The target is a calponin-homology (CH) domain-containing protein from Hexacorallia: MTDSLPTTQNTKLKIGAKWDDEVVSDVCAWITKMTGDSLAHGDQDEFAKSLKTGTTLCKLANAIQPGVIKKPHLNPGKMGFKMMENIGWFVNFIKSYGVQEEYIFVTVDLYEKRNVWGVVLALRALKDKVAEKSG

The starting design is an 84-residue minibinder: NNAEEEFPEAVFGPKFENLSEEEKELVLRFLRKLRRKGYRILVVLAQHDEEDGSLFVHVVYRDKEGRKEQVLLDYEGLIKAISQ

A model of the two together, with the target as the first chain:
């Protein structure tokens, strides 16, 4: 499956819906493979809830580049600050890893569910960047 | 409220109104400092942490080059940021 840029391949997605179940399932399967964590993704809310603590995202970053996030909060409980730190560290990682600026999200896109589809696209861009660098 | 009037371009999180007037003023002082640097405020999430009640602040803004940036501060960080 080749990458789709929002402007070139998403003409048919623009017609039907912003949420593409096949893209989400592919991204979630990849994250599960990399981290061992299960992700609920029956809809946008379930997907966002699965990632809200940022623990899986930190594990993903460290699976891609060992030690890149030195002290992830793997047990943040309900501390929003710790969750947002986790997410922010992940965002910084994908920037430095080479994910294109148009796919970089901000913490509230996930934490407040302000742009969950944008988070999915960032994760797909990361997946593609990882494949590119290993090939 | 006064924060939304002073920063009409920004979206404030729903729990901002739960802050004390002193806490709201600290957040506003930080936002004014960012605006004085030429930054455009986009999102302000400021609330008490559910676990321990401590204040945290997350601001998304555009810098002078138009790049979208973000900052996350706890109370101590907010005080330091205002003091500089």
């Amino acid at each position: 499956m080749t990458d789709s840029l929002p402007t070139t391949q998403n003409t048919k997605l623009k017609i039907g819906a912003k949420w593409d179940d096949e893209v989400v399932s592919d991204v979630c399967a990849w994250i599960t493979k990399m981290t061992g964590d299960s992700l609920a993704h029956g809809d946008q809310d379930e997907f966002a809830k699965s990632l809200k603590t940022g623990t899986t995202l930190c594990k993903l970053a460290n699976a891609i580049q060992p030690g890149v996030i030195k002290k992830p909060h793997l047990n943040p409980g309900k501390m929003g600050f710790k969750m947002m730190e986790n997410i922010g560290w992940f965002v910084n990682f994908i920037k430095s890893y080479g994910v294109q600026e148009e796919y970089i999200f901000v913490t509230v896109d996930l934490y407040e569910k302000r742009n969950v589809w944008g988070v999915v696209l960032a994760l797909r861009a990361l997946k593609d960047k990882v494949a590119e660098k290993s090939g | 409220n006064n924060a939304e009037e002073e920063f009409p371009e920004a979206v404030f999180g729903p729990k901002f109104e739960n802050l004390s007037e002193e806490e709201k003023e600290l957040v506003l002082r930080f936002l004014r400092k960012l605006r004085r640097k030429g930054y455009r405020i986009l999102v302000v999430l400021a609330q008490h942490d559910e676990e321990d009640g401590s204040l945290f602040v997350h601001v998304v803004y555009r810098d002078k080059e138009g790049r979208k940036e973000q900052v996350l501060l706890d109370y101590e960080g907010l005080i330091k940021a205002i003091s500089q």

The site on the target combines helical residues, including Gly80, Phe81, Met84, Glu85, Thr107 and Val108, with loop residues such as Lys78, Met79 and Val106. The binder faces it with three strands and a loop. All structures and binding effects here are computed, and only experiments could confirm them.

Each design modifies the incumbent, the best design so far. Residues named below belong to the binder up to position 74, and to the target from 78 onward.

## Design 1: position 73

With aspartate in place of Leu73, the predicted effect is strongly negative. This third-strand leucine only grazes the target's Phe81, and the variant has no reliable pose. So slight a contact hardly explains the loss; perhaps aspartate, a poor strand former, unsettles the binder itself.

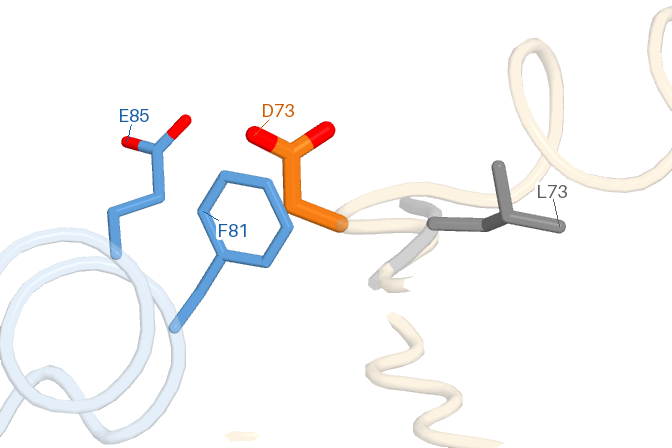
Aspartate replacing Leu73, overlaid on the earlier pose near Phe81 and Glu85, with the old side chain gray, the new one orange and target residues blue. Throughout, dashed lines are the polar contacts of just the one model drawn; a bond that most other predictions lack is treated as absent in the text.

## Design 2: position 70

Leucine in place of Gln70 has a large negative predicted effect. From the third strand, glutamine rests on the target's Val106 and hydrogen-bonds to Thr107 and its backbone. Leucine's side chain cannot form these bonds and meets Val91 instead. New contacts through the binder's Val43 and Lys68 apparently do not compensate.

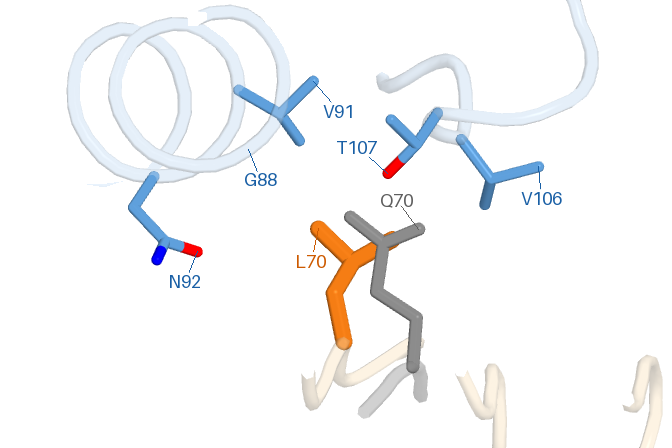
Leucine replacing Gln70, with target residues Val91, Val106 and Thr107.

## Design 3: positions 45 and 72

This design puts lysine in place of Leu45 and phenylalanine in place of Leu72, and the predicted effect is sharply negative. The leucines flank the target's Met84, with Leu45 also reaching Val108 and Glu112, and Leu72 reaching Phe81 and Glu85. No dependable pose emerges; either the charge or the bulk could be responsible.

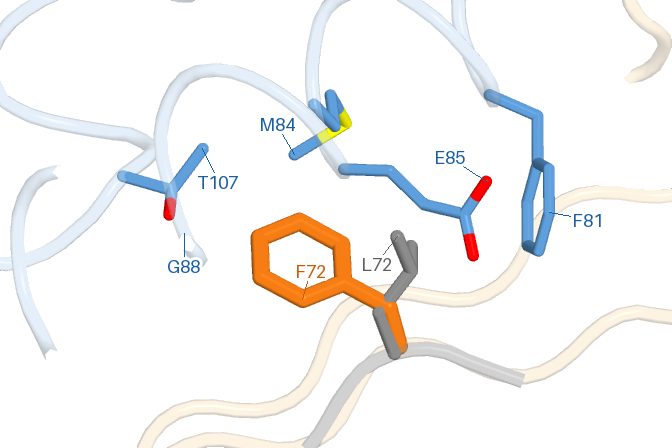
Phenylalanine replacing Leu72, overlaid on the earlier pose near the target's Phe81, Met84 and Glu85.

## Design 4: positions 72 and 74

For alanine in place of Leu72 and glycine in place of Asp74, the prediction is strongly negative. Both original side chains lie against the target's Phe81. Trimming them plausibly leaves its ring uncovered, though the resulting pose is too uncertain to tell.

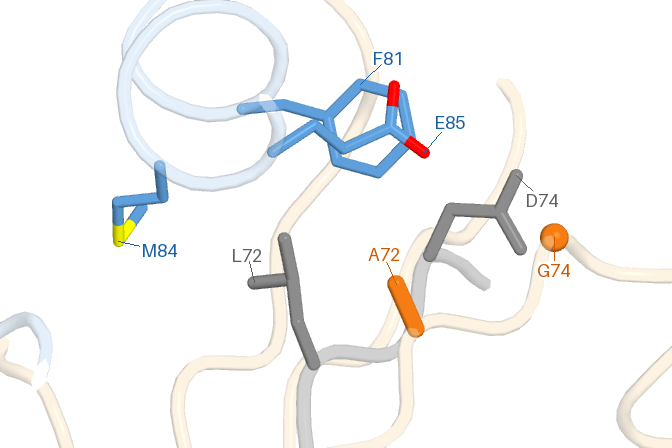
Alanine and glycine replacing Leu72 and Asp74, with target residues Phe81, Met84 and Glu85.

## Design 5: position 56

Glutamate in place of Phe56 gives a heavily negative predicted effect. The second-strand ring covers the target's Gly80, Phe81 and Met84, and the variant finds no convincing pose. Burying a carboxylate against this nonpolar patch is probably costly.

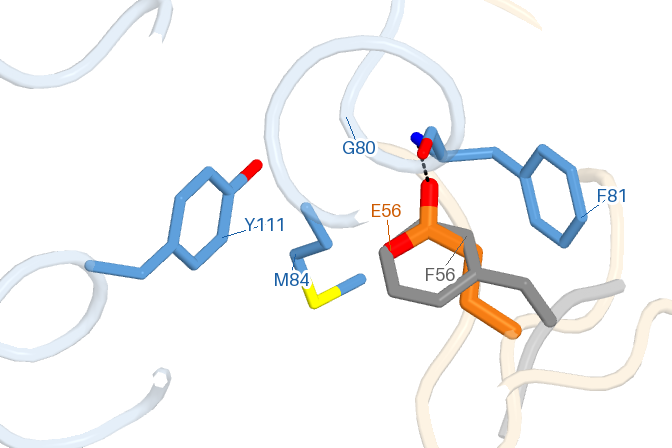
Glutamate replacing Phe56, with target residues Gly80, Phe81 and Met84.

## Design 6: position 74

With phenylalanine in place of Asp74, the predicted effect is again very negative. Aspartate touches the target's Phe81, so a second ring might seem a natural partner, yet the pose becomes unreliable. The contacts do not reveal why.

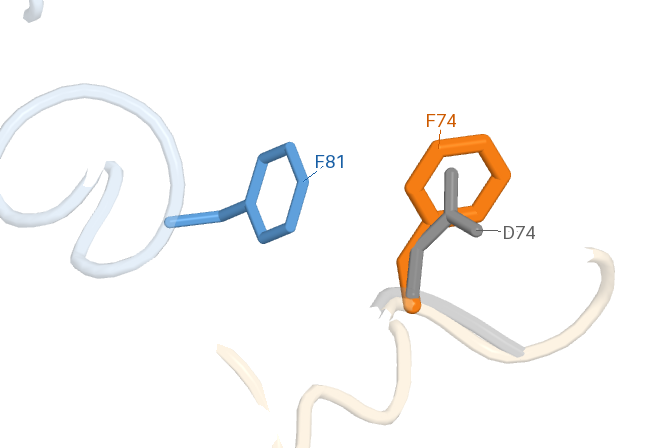
Phenylalanine replacing Asp74, overlaid on the earlier pose beside the target's Phe81.

## Design 7: positions 72 and 73

Serine in place of Leu72 and methionine in place of Leu73 together have a large negative predicted effect. Serine only brushes the target's Phe81 and Met84, where leucine sits snugly, and the binder's Asp49 loses its hydrogen bond to Phe81. Position 73 stays peripheral, making serine the likelier, though unproven, cause.

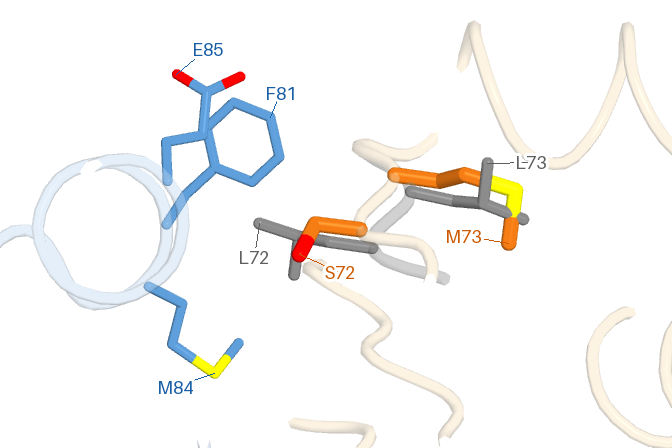
Serine and methionine replacing Leu72 and Leu73, with target residues Phe81, Met84 and Glu85.

## Design 8: positions 51 and 70

The predicted effect of alanine in place of Glu51 plus lysine in place of Gln70 is strongly negative. Glu51, in the binder's loop, lies against the target's Lys78 and Met79 and hydrogen-bonds to the Lys78 backbone, while Gln70 holds Thr107. Altering both polar anchors leaves no trustworthy pose, and their shares cannot be separated.

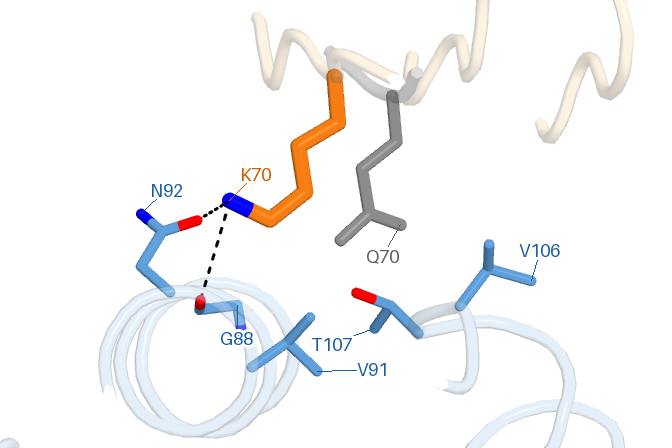
Lysine replacing Gln70, with target residues including Val106 and Thr107.

## Design 9: positions 50 and 56

Tryptophan in place of Glu50, with tyrosine in place of Phe56, is predicted to have a negative effect. Neither residue at loop position 50 makes lasting target contact. Tyrosine keeps the target's Phe81 and Met84 but loses Gly80, and the binder's Glu51 loses its bond to Lys78. Either mutation might disturb the loop.

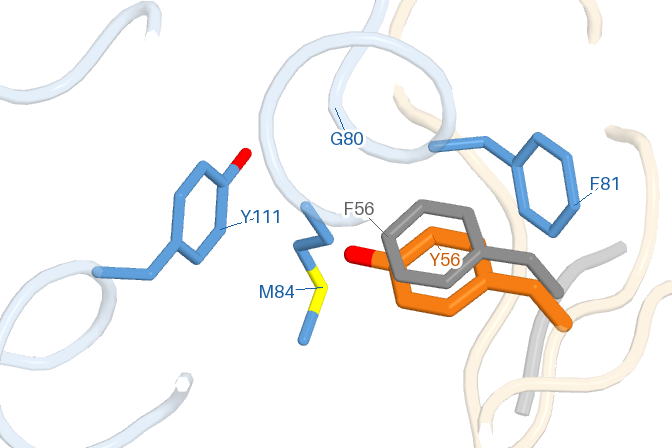
Tyrosine replacing Phe56, with target residues Gly80, Phe81, Met84 and Tyr111.

## Design 10: positions 56 and 58

With valine in place of Phe56 and asparagine in place of His58, the predicted effect is positive. Valine retains only the target's Phe81, asparagine keeps histidine's contact with Met84, and the binder's Asp49 loses its bond to Phe81. These thinner contacts do not explain the gain, but both mutations enter the new incumbent.

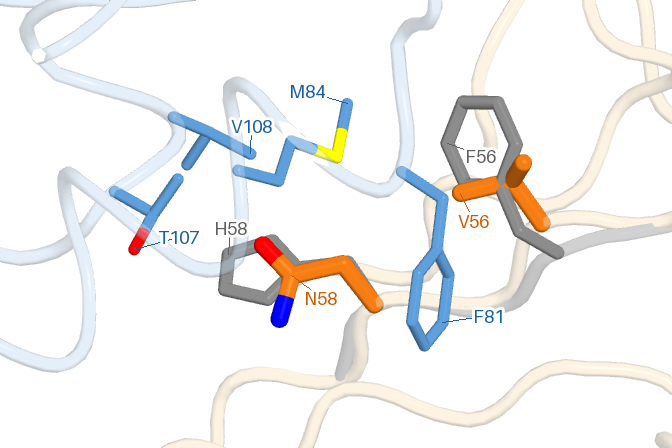
Valine and asparagine replacing Phe56 and His58, with the old binder overlaid on the new pose near the target's Phe81, Met84 and Thr107.

## Design 11: position 49

Asparagine in place of Asp49 has a negative predicted effect. The first-strand aspartate hydrogen-bonds to the backbone of the target's Gly80, whereas asparagine only skims Lys78 through Phe81. In this setting, with Val56 in the next strand, the neutral amide seems unable to hold that bond.

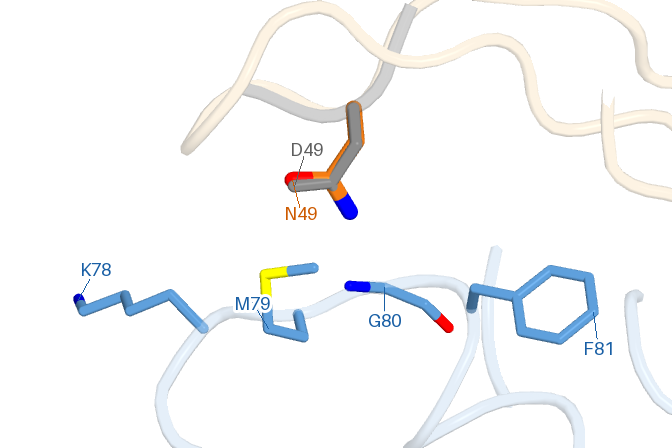
Asparagine replacing Asp49, with target residues Lys78 through Phe81.

## Design 12: positions 56 and 72

Pairing leucine in place of Val56 with valine in place of Leu72 makes the predicted effect strongly negative. Leu56 adds contact with the target's Met84, but the shorter Val72 no longer reaches Glu85, and the binder's Asp52 leaves Met79. Extra bulk in one strand may not replace lost reach in another.

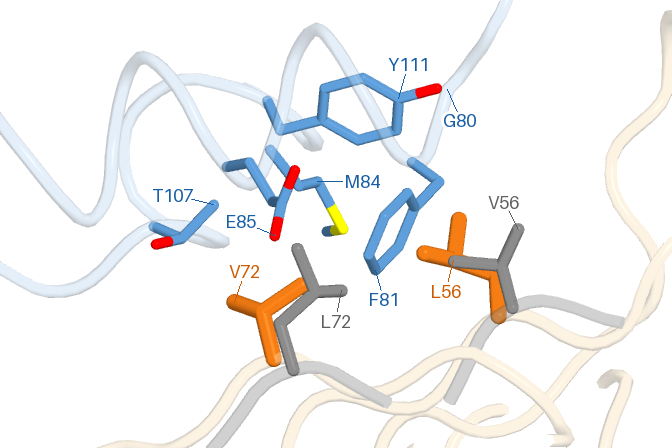
Leucine and valine replacing Val56 and Leu72, with target residues Phe81, Met84 and Glu85.

## Design 13: positions 43 and 70

Glutamine in place of Val43 and tryptophan in place of Gln70 bring a large negative predicted effect. Gln43 settles against the target's Val108. Tryptophan abandons Val106 and Thr107 for Gly88, Trp89 and Asn92, with hydrogen bonds to Gly88 and Asn92. These new contacts appear to be poor substitutes for Thr107.

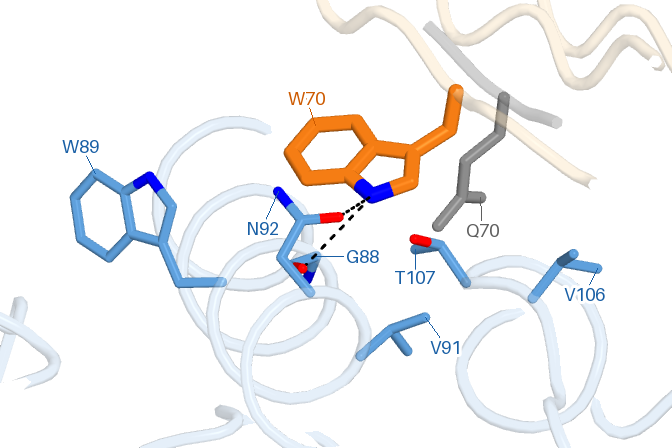
Tryptophan replacing Gln70, with target residues Gly88, Trp89, Asn92 and Thr107.

## Design 14: position 70

For glutamate in place of Gln70, the predicted effect is positive, and this design becomes the incumbent. Glutamate preserves the contacts with the target's Val106 and Thr107, hydrogen bonds included. It has nearly glutamine's shape, and its carboxylate may accept those bonds more strongly.

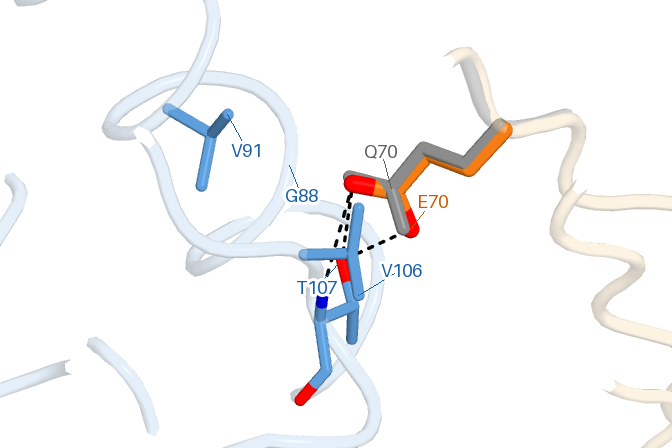
Glutamate replacing Gln70, with target residues including Val106 and Thr107.

## Design 15: positions 12 and 47

With methionine in place of both Phe12 and Gln47, the predicted effect is neutral. Loop position 12 has no stable target contact either way. Position 47 trades a glancing touch on the target's Glu112 for contact with Tyr111, and the binder's Asp49 regains its bond to Phe81. The incumbent stays.

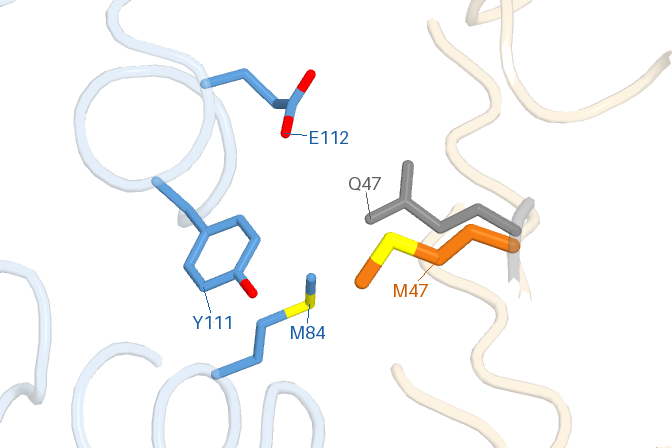
Methionine replacing Gln47, with target residues Met84, Tyr111 and Glu112.

## Design 16: position 60

Glutamate in place of Val60 makes essentially no predicted difference and is not kept. It still touches the target's Val106 and adds a salt bridge to Arg114. The binder's Lys68 gains hydrogen bonds but leaves Val106, and Leu45 leaves Met84, so gains and losses may cancel.

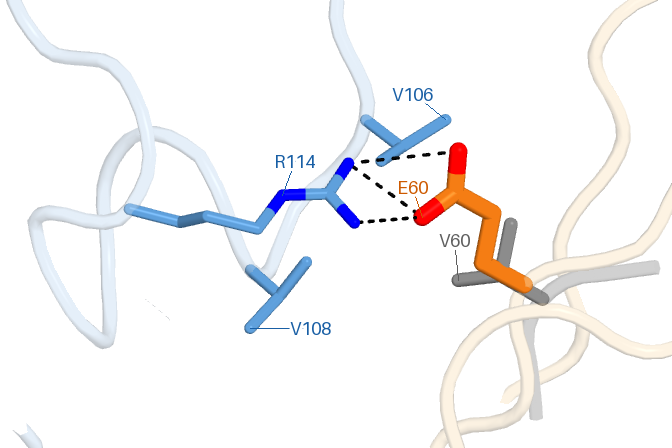
Glutamate replacing Val60, with target residues Val106, Val108 and Arg114.

## Design 17: positions 43 and 72

A design with serine in place of Val43 and phenylalanine in place of Leu72 has a strongly negative predicted effect. Serine hydrogen-bonds to the target's Arg114, which valine only grazes. The ring keeps Met84 but trades Phe81 and Glu85 for Gly88 and Thr107, suggesting that it does not fit leucine's space.

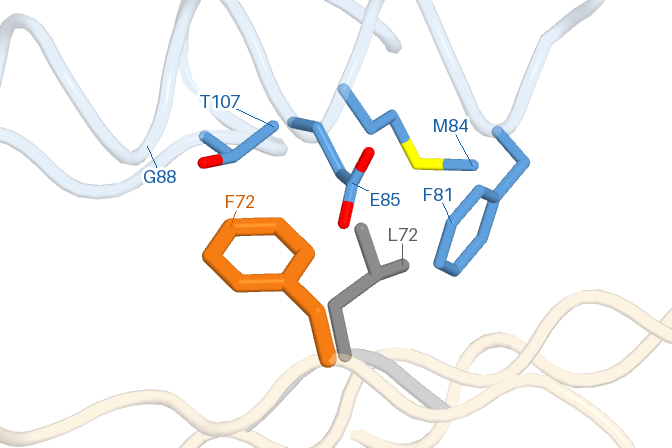
Phenylalanine replacing Leu72, with target residues Phe81, Met84, Glu85, Gly88 and Thr107.

## Design 18: positions 49 and 58

With tyrosine in place of Asp49 and aspartate in place of Asn58, the prediction turns sharply negative. Tyrosine gives up the target's Met79 and Gly80 for Tyr111 and Glu112, while Asp58 brings a charge against Met84. The pose shifts, and the binder's Leu45 and Glu51 lose Met84 and Met79, respectively. Either mutation could drive this.

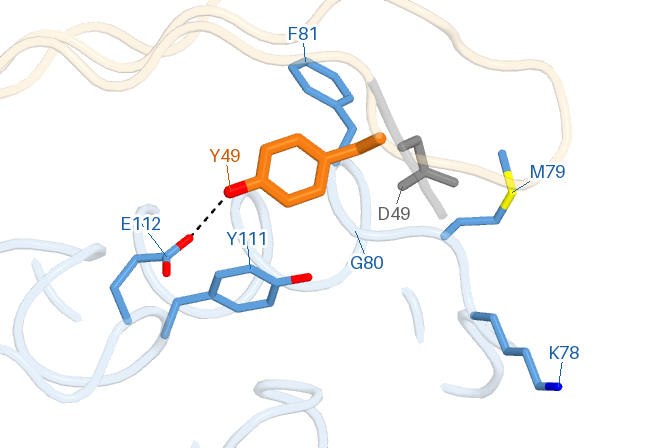
Tyrosine replacing Asp49, with target residues Met79, Gly80, Tyr111 and Glu112.

## Design 19: positions 49 and 56

Asparagine in place of Asp49 and phenylalanine in place of Val56 have a positive predicted effect, and both are kept. Asn49 hydrogen-bonds to the target's backbone at Phe81 as well as Gly80, and the ring extends valine's coverage to Gly80. The binder's Glu50 and Glu51 gain backbone-to-backbone bonds with Lys78. Asparagine alone hurt in design 11, so it may depend on Phe56, although position 70 also differs now.

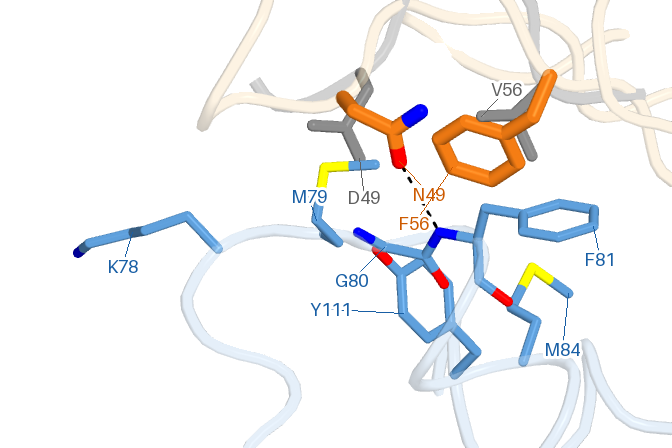
Asparagine and phenylalanine replacing Asp49 and Val56, with target residues Lys78 through Phe81 and Met84.

## What this target wants

Design 19 is the best overall, carrying Asn49, Asn58 and Glu70, and is predicted to bind far better than the start: NNAEEEFPEAVFGPKFENLSEEEKELVLRFLRKLRRKGYRILVVLAQHNEEDGSLFVNVVYRDKEGRKEEVLLDYEGLIKAISQ

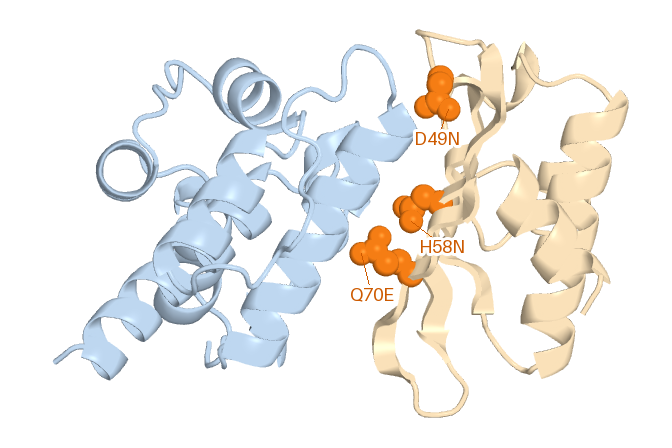
The final complex, with the target pale blue, the binder pale orange and side chains that differ from the start as orange spheres.

The predictions favor a nonpolar center over the target's Phe81 and Met84, supplied by the binder's Leu45, Phe56 and Leu72. Every design that replaces Leu72 fares much worse, though always alongside another mutation. Position 56 can also take valine, at least when paired with Asn58.

Around that center, they favor hydrogen-bonding side chains of the right reach: glutamate at 70 and asparagine at 58 for the target's Thr107, asparagine at 49 (alongside Phe56) for the Gly80 and Phe81 backbone, and Glu51 for Lys78.

They argue against glutamate at 56, aspartate at 73, phenylalanine at 74 and any change at 70 that abandons Thr107. Extra contacts with the target's Tyr111 or Arg114 are not enough to improve predicted binding.